Engineer: The target is a bacterial lysozyme: MPTLIGELSRDEGRRARIYTDTVGKISGGVGRNLSDVPFSDDEINLMLTNDVARACAGLDKGLPWWRSLDPVRQRVMVNMAFNLGIEGLLTFINTLAFIKAGSWDQAASGMLNSKWAKQVGARAQRLAQMMRTGETA

The starting nanobody, numbered sequentially along its chain, is: QVQLAETGGGLVQPGGARTLSCAASESISGIYFLGWYRQAPGKPRELVAEITNRGNTIYGDSLKGRFTISRDNAANTVNLQMNNLAPEDTALYYCNAALPGDDPGEDYWGQGTQVTVSS

Predicted structure:
């Protein structure tokens, strides 16, 4: 199998970005026609795991104190960074100061008083409740 | 300072279509949400459409399907395609750039462009 995998990687090419193939189909990876062959659950879960790791790396660089939060509030931070990117999350100047200080009611209110909250609706309400209470919502 | 300039307004017949364009004076930051709002006489300003820094879109109630927002980073513009226009769509349309969080920085607004759908 390693020989065949190497042969296919060479013959099909190895593409990290999508492209249009010679017959007009959207393809990617090692010659996968993504219109006809969907991602498997295992592939989706691997992508999600990698994307969560990227969000955590952003938090480590921009808001290193985030790891001192309880697990529920850590999940709020990761969810927001996943959605907005770390640079978008950093625009929550007052809210982040409240989170760092443990001022949970003010932090939750700050999350809801944002352009992001209007954008994502119920997602922001649920995450703000988790921030306020420290409990899964 | 980002300055926003809207074009494409004017008079249109019912059922007609129109594209509004908003040009930014400098490169639009990747963290800004870009959007279109409108204000009809005697009514509050309301969201028409917004495109996030990640490319996701939202629309005001009942506008999805008729209106389409897009951004063109090469042309430094955000556009609003409006189809099947009706007299209730008559309003002053504003371009907006806003940060997603509670940063004390101000939103940027254009001067507005009037769209009038004849009755």
């Amino acid at each position: 199998m390693p020989t065949l995998i190497g042969e296919l990687s060479r013959d099909e090419g190895r593409r990290a970005r999508i492209y249009t193939d010679t017959v007009g189909k959207i393809s990617g990876g090692v010659g996968r026609n993504l219109s006809d062959v969907p991602f498997s659950d295992d592939e989706i879960n691997l992508m999600l795991t990698n994307d969560v790791a990227r969000a955590c790396a952003g938090l480590d660089k921009g808001l290193p104190w985030w790891r001192s939060l309880d697990p529920v509030r850590q999940r709020v931070m990761v969810n927001m960074a996943f959605n907005l990117g770390i640079e978008g999350l950093l625009t929550f100047i007052n809210t982040l100061a409240f989170i760092k200080a443990g001022s949970w009611d003010q932090a939750a209110s700050g999350m809801l008083n944002s352009k992001w909250a209007k954008q994502v609706g119920a997602r922001a309400q649920r995450l703000a409740q988790m921030m306020r209470t420290g409990e899964t919502a | 300072q980002v300055q926003l300039a809207e074009t494409g307004g004017g008079l249109v017949q019912p059922g007609g279509a129109r594209t509004l364009s908003c040009a930014a004076s400098e490169s639009i930051s990747g963290i800004y949400f870009l959007g279109w709002y409108r204000q009809a006489p005697g009514k509050p300003r309301e969201l028409v459409a917004e495109i996030t820094n990640r490319g996701n879109t939202i629309y005001g109630d009942s506008l999805k399907g008729r209106f389409t927002i897009s951004r063109d980073n090469a042309a430094n513009t955000v556009n609003l395609q409006m189809n099947n226009l009706a007299p209730e769509d008559t309003a002053l349309y504003y371009c907006n750039a806003a940060l997603p969080g509670d940063d004390p920085g101000e939103d940027y607004w254009g001067q507005g462009t009037q769209v009038t759908v004849s009755s």

Analyst: Every structure and binding effect here, however plausible, is computed rather than measured.

Engineer: If F33Y and P100D are made, does binding suffer?

Analyst: Yes, badly, the predictions say. The binder's F33, in CDR1, rests on target L84, K115 and Q119. Its P100, in CDR3, touches target L84, G88 and T91 and makes backbone hydrogen bonds with K115 and W116. No reliable pose emerges. Added polarity may suit this partly greasy patch poorly.

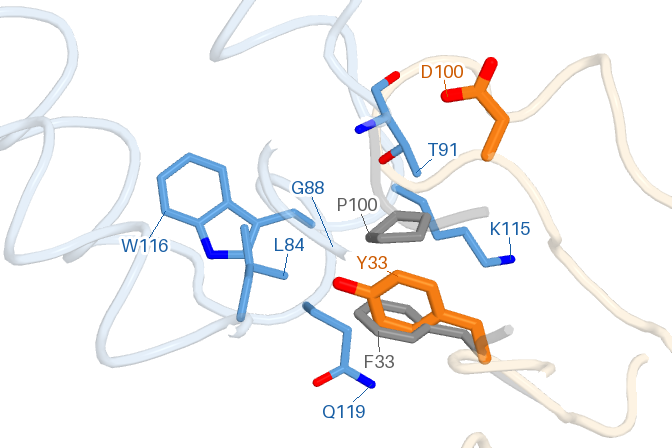
P100D and F33Y overlaid on the earlier pose near target L84, K115 and W116, with old side chains gray, new ones orange and target residues blue. Each close-up shows one of several predicted models, with close polar atoms joined by dashes; the text follows the consensus of the predictions, so the two can differ.

Engineer: Is binding better after A98K and P100L, or not?

Analyst: Not. It's predicted to be worse, with no dependable pose. A98, in CDR3, lies against target K115, so lysine could bring repulsion, while losing proline could loosen the loop.

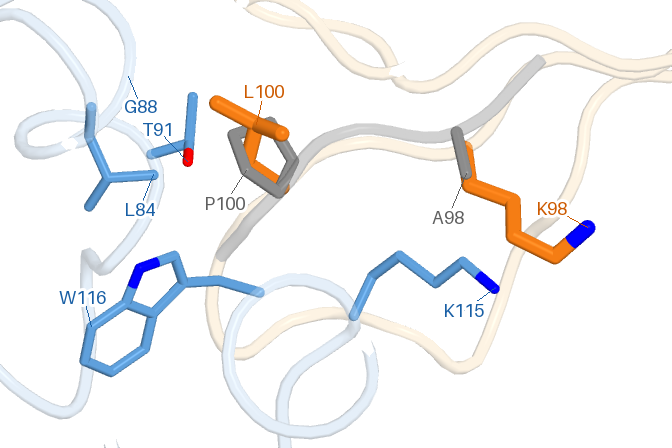
P100L and A98K beside target L84, K115 and W116.

Engineer: Is it correct that T52V with R54Q, in CDR2, outperforms the running best?

Analyst: Incorrect; predicted performance is on par. Valine meets target Q119 as threonine does. Glutamine trades arginine's glancing contacts for packing on target L84 and a hydrogen bond to F82's backbone, without evident benefit.

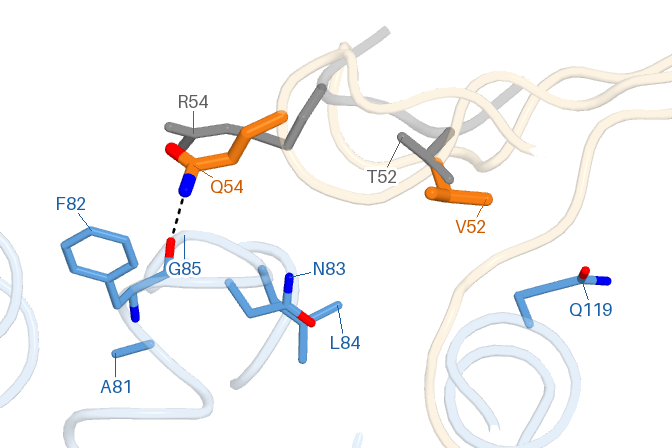
R54Q and T52V near target F82, L84 and Q119.

Engineer: Do I58N and P100F make a weaker or stronger partner?

Analyst: Far weaker, in the model. I58, in CDR2, leans on target Q119, and P100 sits centrally. With the pose uncertain, I can't divide the blame.

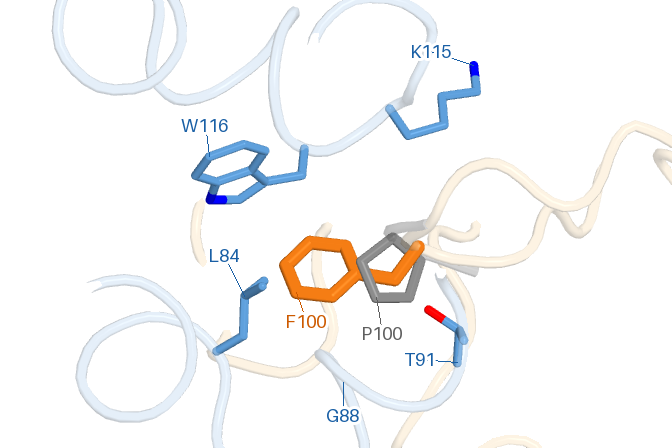
P100F near target L84, T91 and W116.

Engineer: Would F33M and G101S hurt binding?

Analyst: Yes, predicted binding suffers. Methionine reaches target W116 but leaves L84. Serine, in CDR3, hydrogen-bonds to target T91 and touches F92, while the binder's D102 loses contact with F92 and a bond to I93's backbone. A side chain at 101 may crowd its neighbour.

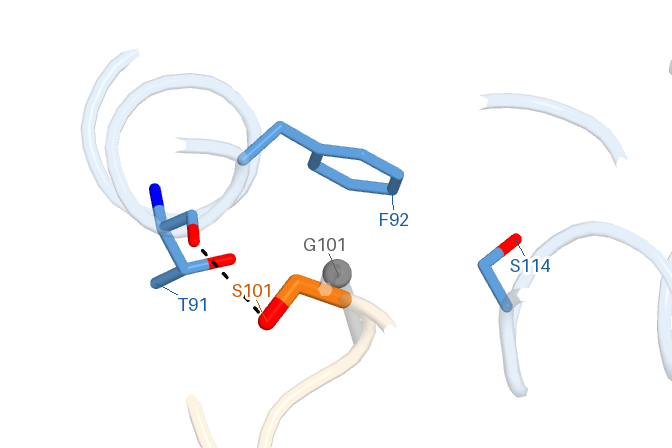
G101S beside target T91 and F92.

Engineer: Is binding better after I31Y and D103S?

Analyst: Not better; it's computed as about unchanged. Tyrosine extends CDR1's contact from target E87 to G88 and T91. Serine, in CDR3, exchanges packing on target I93 for hydrogen bonds to T91. More contacts needn't mean improvement.

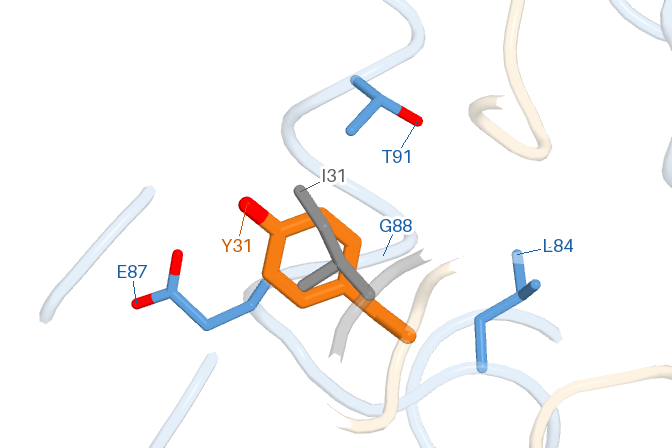
I31Y near target E87, G88 and T91.

Engineer: Does the F33L, I58V variant outperform the running best?

Analyst: No, it's predicted to underperform. Leucine keeps only target Q119, which valine hardly reaches. The binder's Y37 and E50 lose their hydrogen bond and salt bridge to target K115. New contacts from its Y32 and D107 apparently don't compensate.

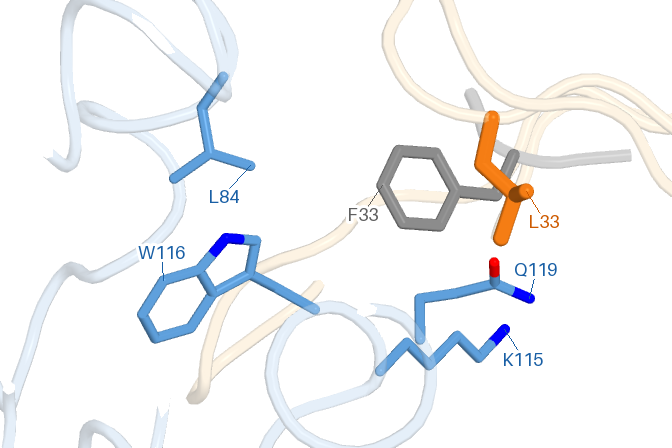
F33L near target L84, K115 and Q119.

Engineer: Weaker or stronger with F33I and D102Y?

Analyst: Apparently neither, by prediction. Isoleucine keeps only target Q119. Tyrosine gives up aspartate's hydrogen bonds to target I93, N94 and T95 for a backbone bond with K115, and the binder's P104 meets target S114 and K118. That rearrangement may offset the losses.

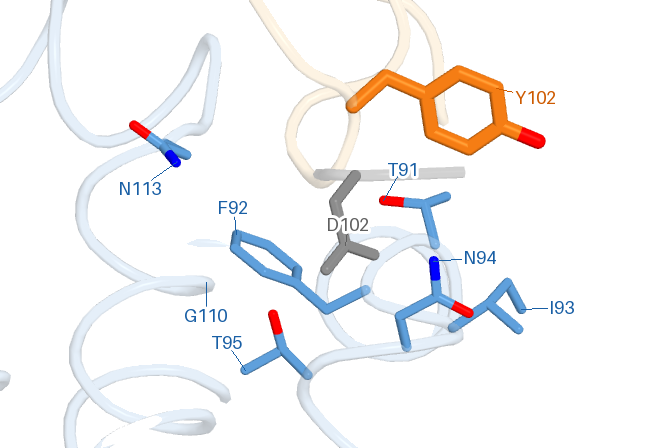
D102Y with target I93, N94, T95 and N113.

Engineer: If we make I58Y and P100Y, does binding suffer?

Analyst: Yes, it's expected to. The packing on target Q119 and around L84 gives way to an unresolved pose. Two large rings may be hard to accommodate.

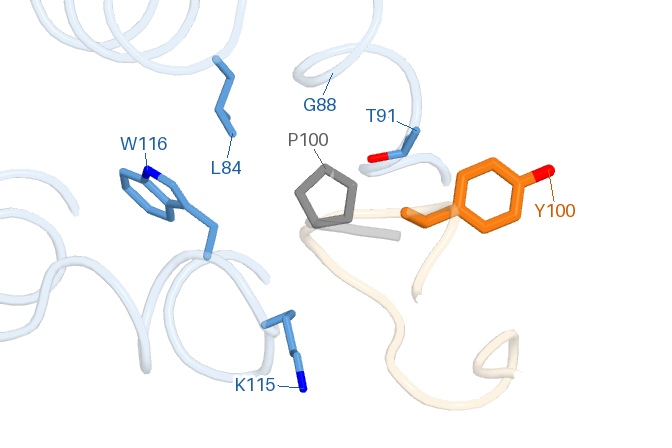
P100Y overlaid on the earlier pose near target L84, T91 and W116.

Engineer: Is binding better after S29F and I58K, or not?

Analyst: Better, the model says, so this becomes the running best. Lysine keeps the packing on target Q119 and reaches K118's backbone with a hydrogen bond, though the binder's E50 leaves Q119. Position 29, in CDR1, makes no lasting contact either way. Lysine is the likelier contributor, but isn't tested alone.

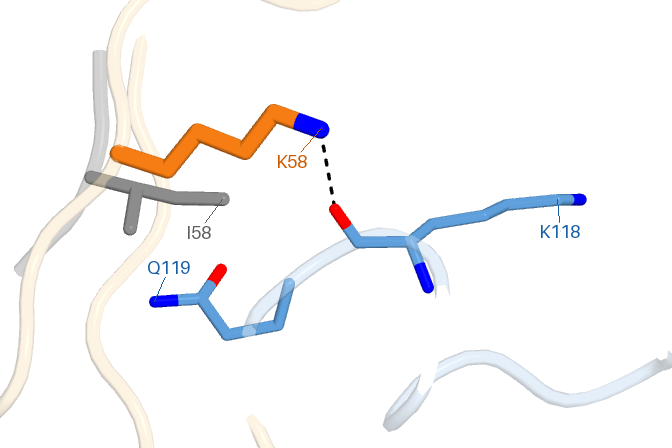
I58K beside target K118 and Q119.

Engineer: Is it correct that L99I with D103Y beats that design?

Analyst: Incorrect; they're predicted to be level. Both CDR3 swaps preserve the contacts: 99 against target T91, and 103 against T91 and I93. The hydrogen bond from 103 to T91 joins backbones, so it needs no particular side chain.

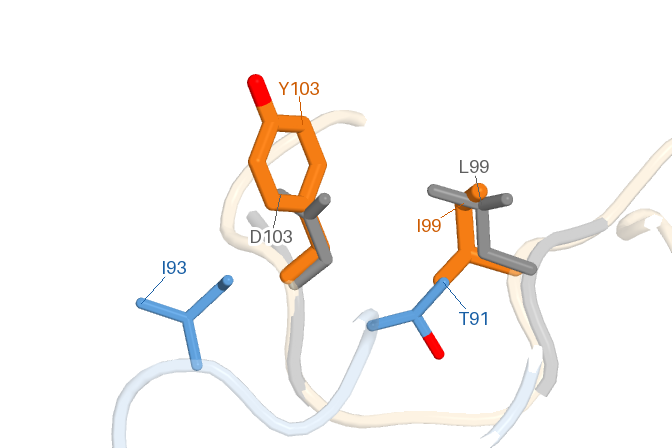
D103Y and L99I beside target T91 and I93.

Engineer: Do T57Y and D103E give a weaker or stronger partner?

Analyst: Neither, as modelled. Position 57, in CDR2, only brushes target Q119 before and after. Glutamate keeps the charge, the backbone bond to target T91 and the packing on I93.

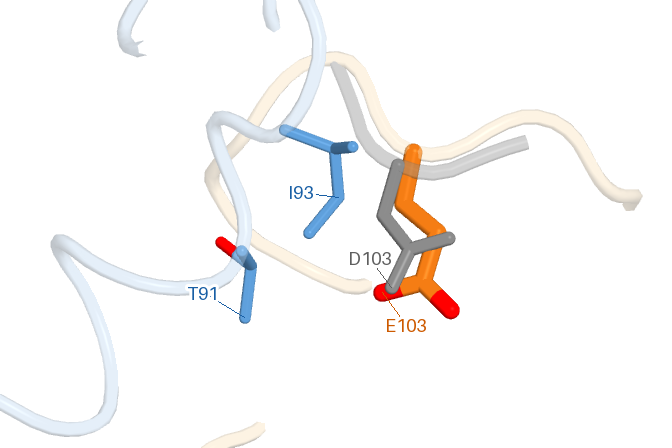
D103E beside target T91 and I93.

Engineer: Would binding suffer with D103R and E106G?

Analyst: No, predicted binding improves, and both swaps carry forward. Arginine keeps aspartate's contacts with target T91 and I93, and 106, also in CDR3, stays off the interface. Contacts don't explain the gain; reduced negative charge or altered loop flexibility might.

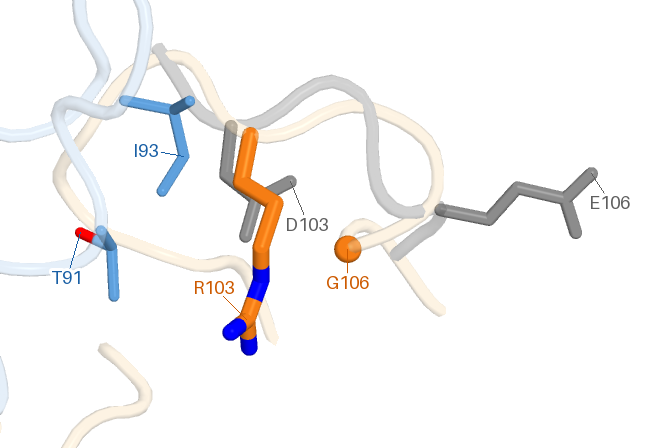
D103R and E106G, with target T91 and I93.

Engineer: Is binding better after N96L and D102L?

Analyst: It's predicted to be much worse, without a trustworthy pose. N96, at CDR3's base, only grazes target K115. D102, though, bonds to the backbone of target I93, N94 and T95, at the start of a helix, where a carboxylate fits well. Leucine can't supply those bonds.

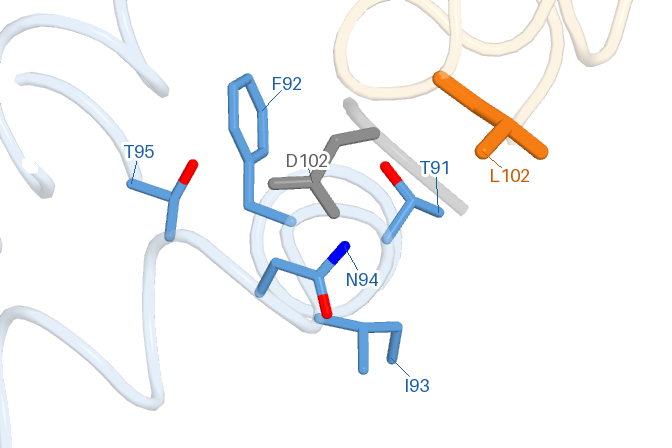
D102L overlaid on the earlier pose near target I93, N94 and T95.

Engineer: Does N53L with P100F outperform the running best?

Analyst: No, the prediction has it underperforming. Leucine, in CDR2, touches target L84 but loses asparagine's bond to its backbone. Phenylalanine keeps the packing on target L84 and G88 and the backbone bond with W116, but not with K115, which also loses the binder's Y37. So a ring can fit, though perhaps at a cost.

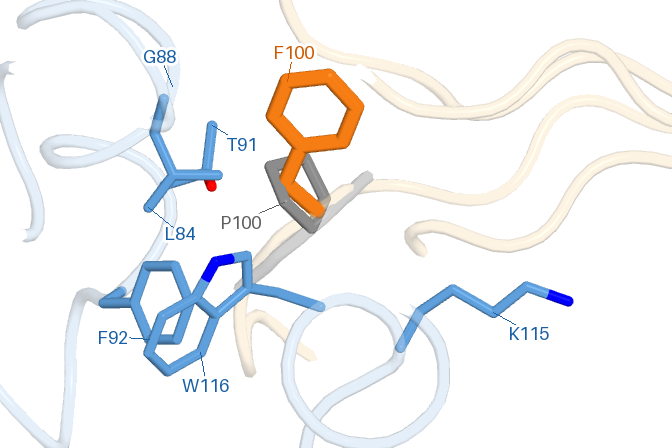
P100F near target L84, G88, K115 and W116.

Engineer: Are we weaker or stronger with F33D and R54S?

Analyst: Far weaker, computationally, with no settled pose. In the running best, F33 covers target L84, K115, W116 and Q119, and R54 also touches L84. Both replacements are small and polar, probably leaving that surface poorly covered.

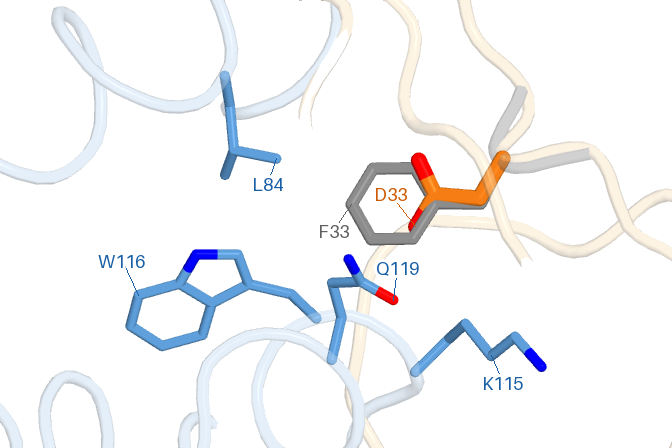
F33D overlaid on the earlier pose near target L84, K115, W116 and Q119.

Engineer: If G101A and D102N are made, does binding suffer?

Analyst: Yes, predicted binding drops sharply. Alanine touches target T91 and F92 but loses glycine's bond to T91. Asparagine leaves target I93, N94 and T95 for N113 and S114, and the binder's R103 loses its backbone bond to T91. Crowding, lost charge or both may displace the loop.

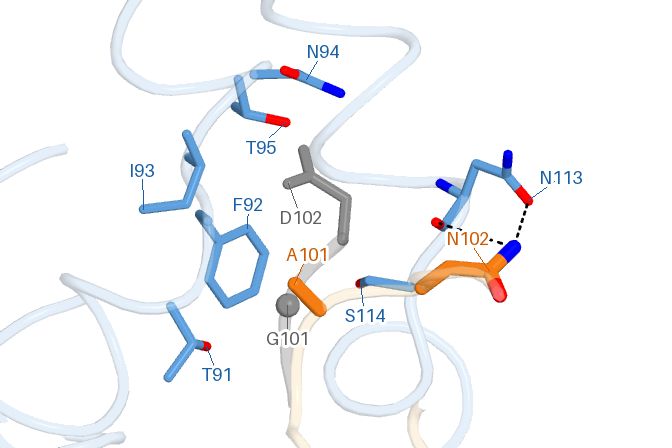
D102N and G101A near target T91, T95, N113 and S114.

Engineer: Which design is best overall?

Analyst: The one carrying S29F, I58K, D103R and E106G. It's predicted to bind far better than the start, with moderate confidence in the interface: QVQLAETGGGLVQPGGARTLSCAASESIFGIYFLGWYRQAPGKPRELVAEITNRGNTKYGDSLKGRFTISRDNAANTVNLQMNNLAPEDTALYYCNAALPGDRPGGDYWGQGTQVTVSS

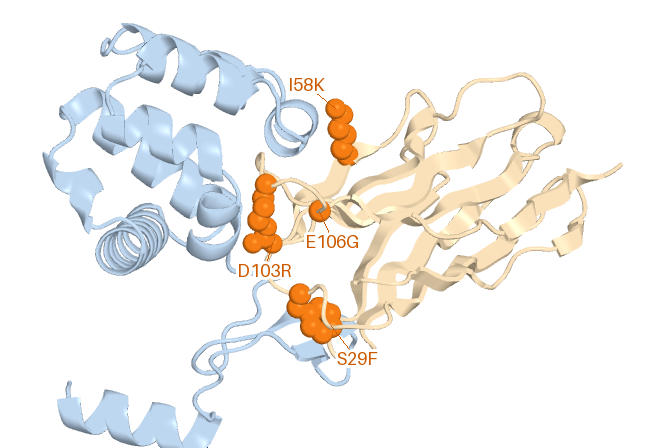
The final complex, target pale blue and binder pale orange, with changed side chains as orange spheres.

Engineer: What does this target want from a binder?

Analyst: The predictions favor a CDR3 that keeps P100 against target L84, K115 and W116, glycine at 101 beside T91, and aspartate at 102 bonding to I93 through T95. They favor phenylalanine at 33 over the L84 and W116 patch, Y37 and E50 holding target K115, and asparagine at 53 for L84's backbone. A long hydrogen-bond donor at 58 can reach target K118. Position 103 is tolerant, with arginine in the best design.

Every round paired its swaps, so single preferences remain inferences. Still, the predictions argue against replacing P100, enlarging G101, putting a charge at 33 or leaving the D102 bonds unreplaced.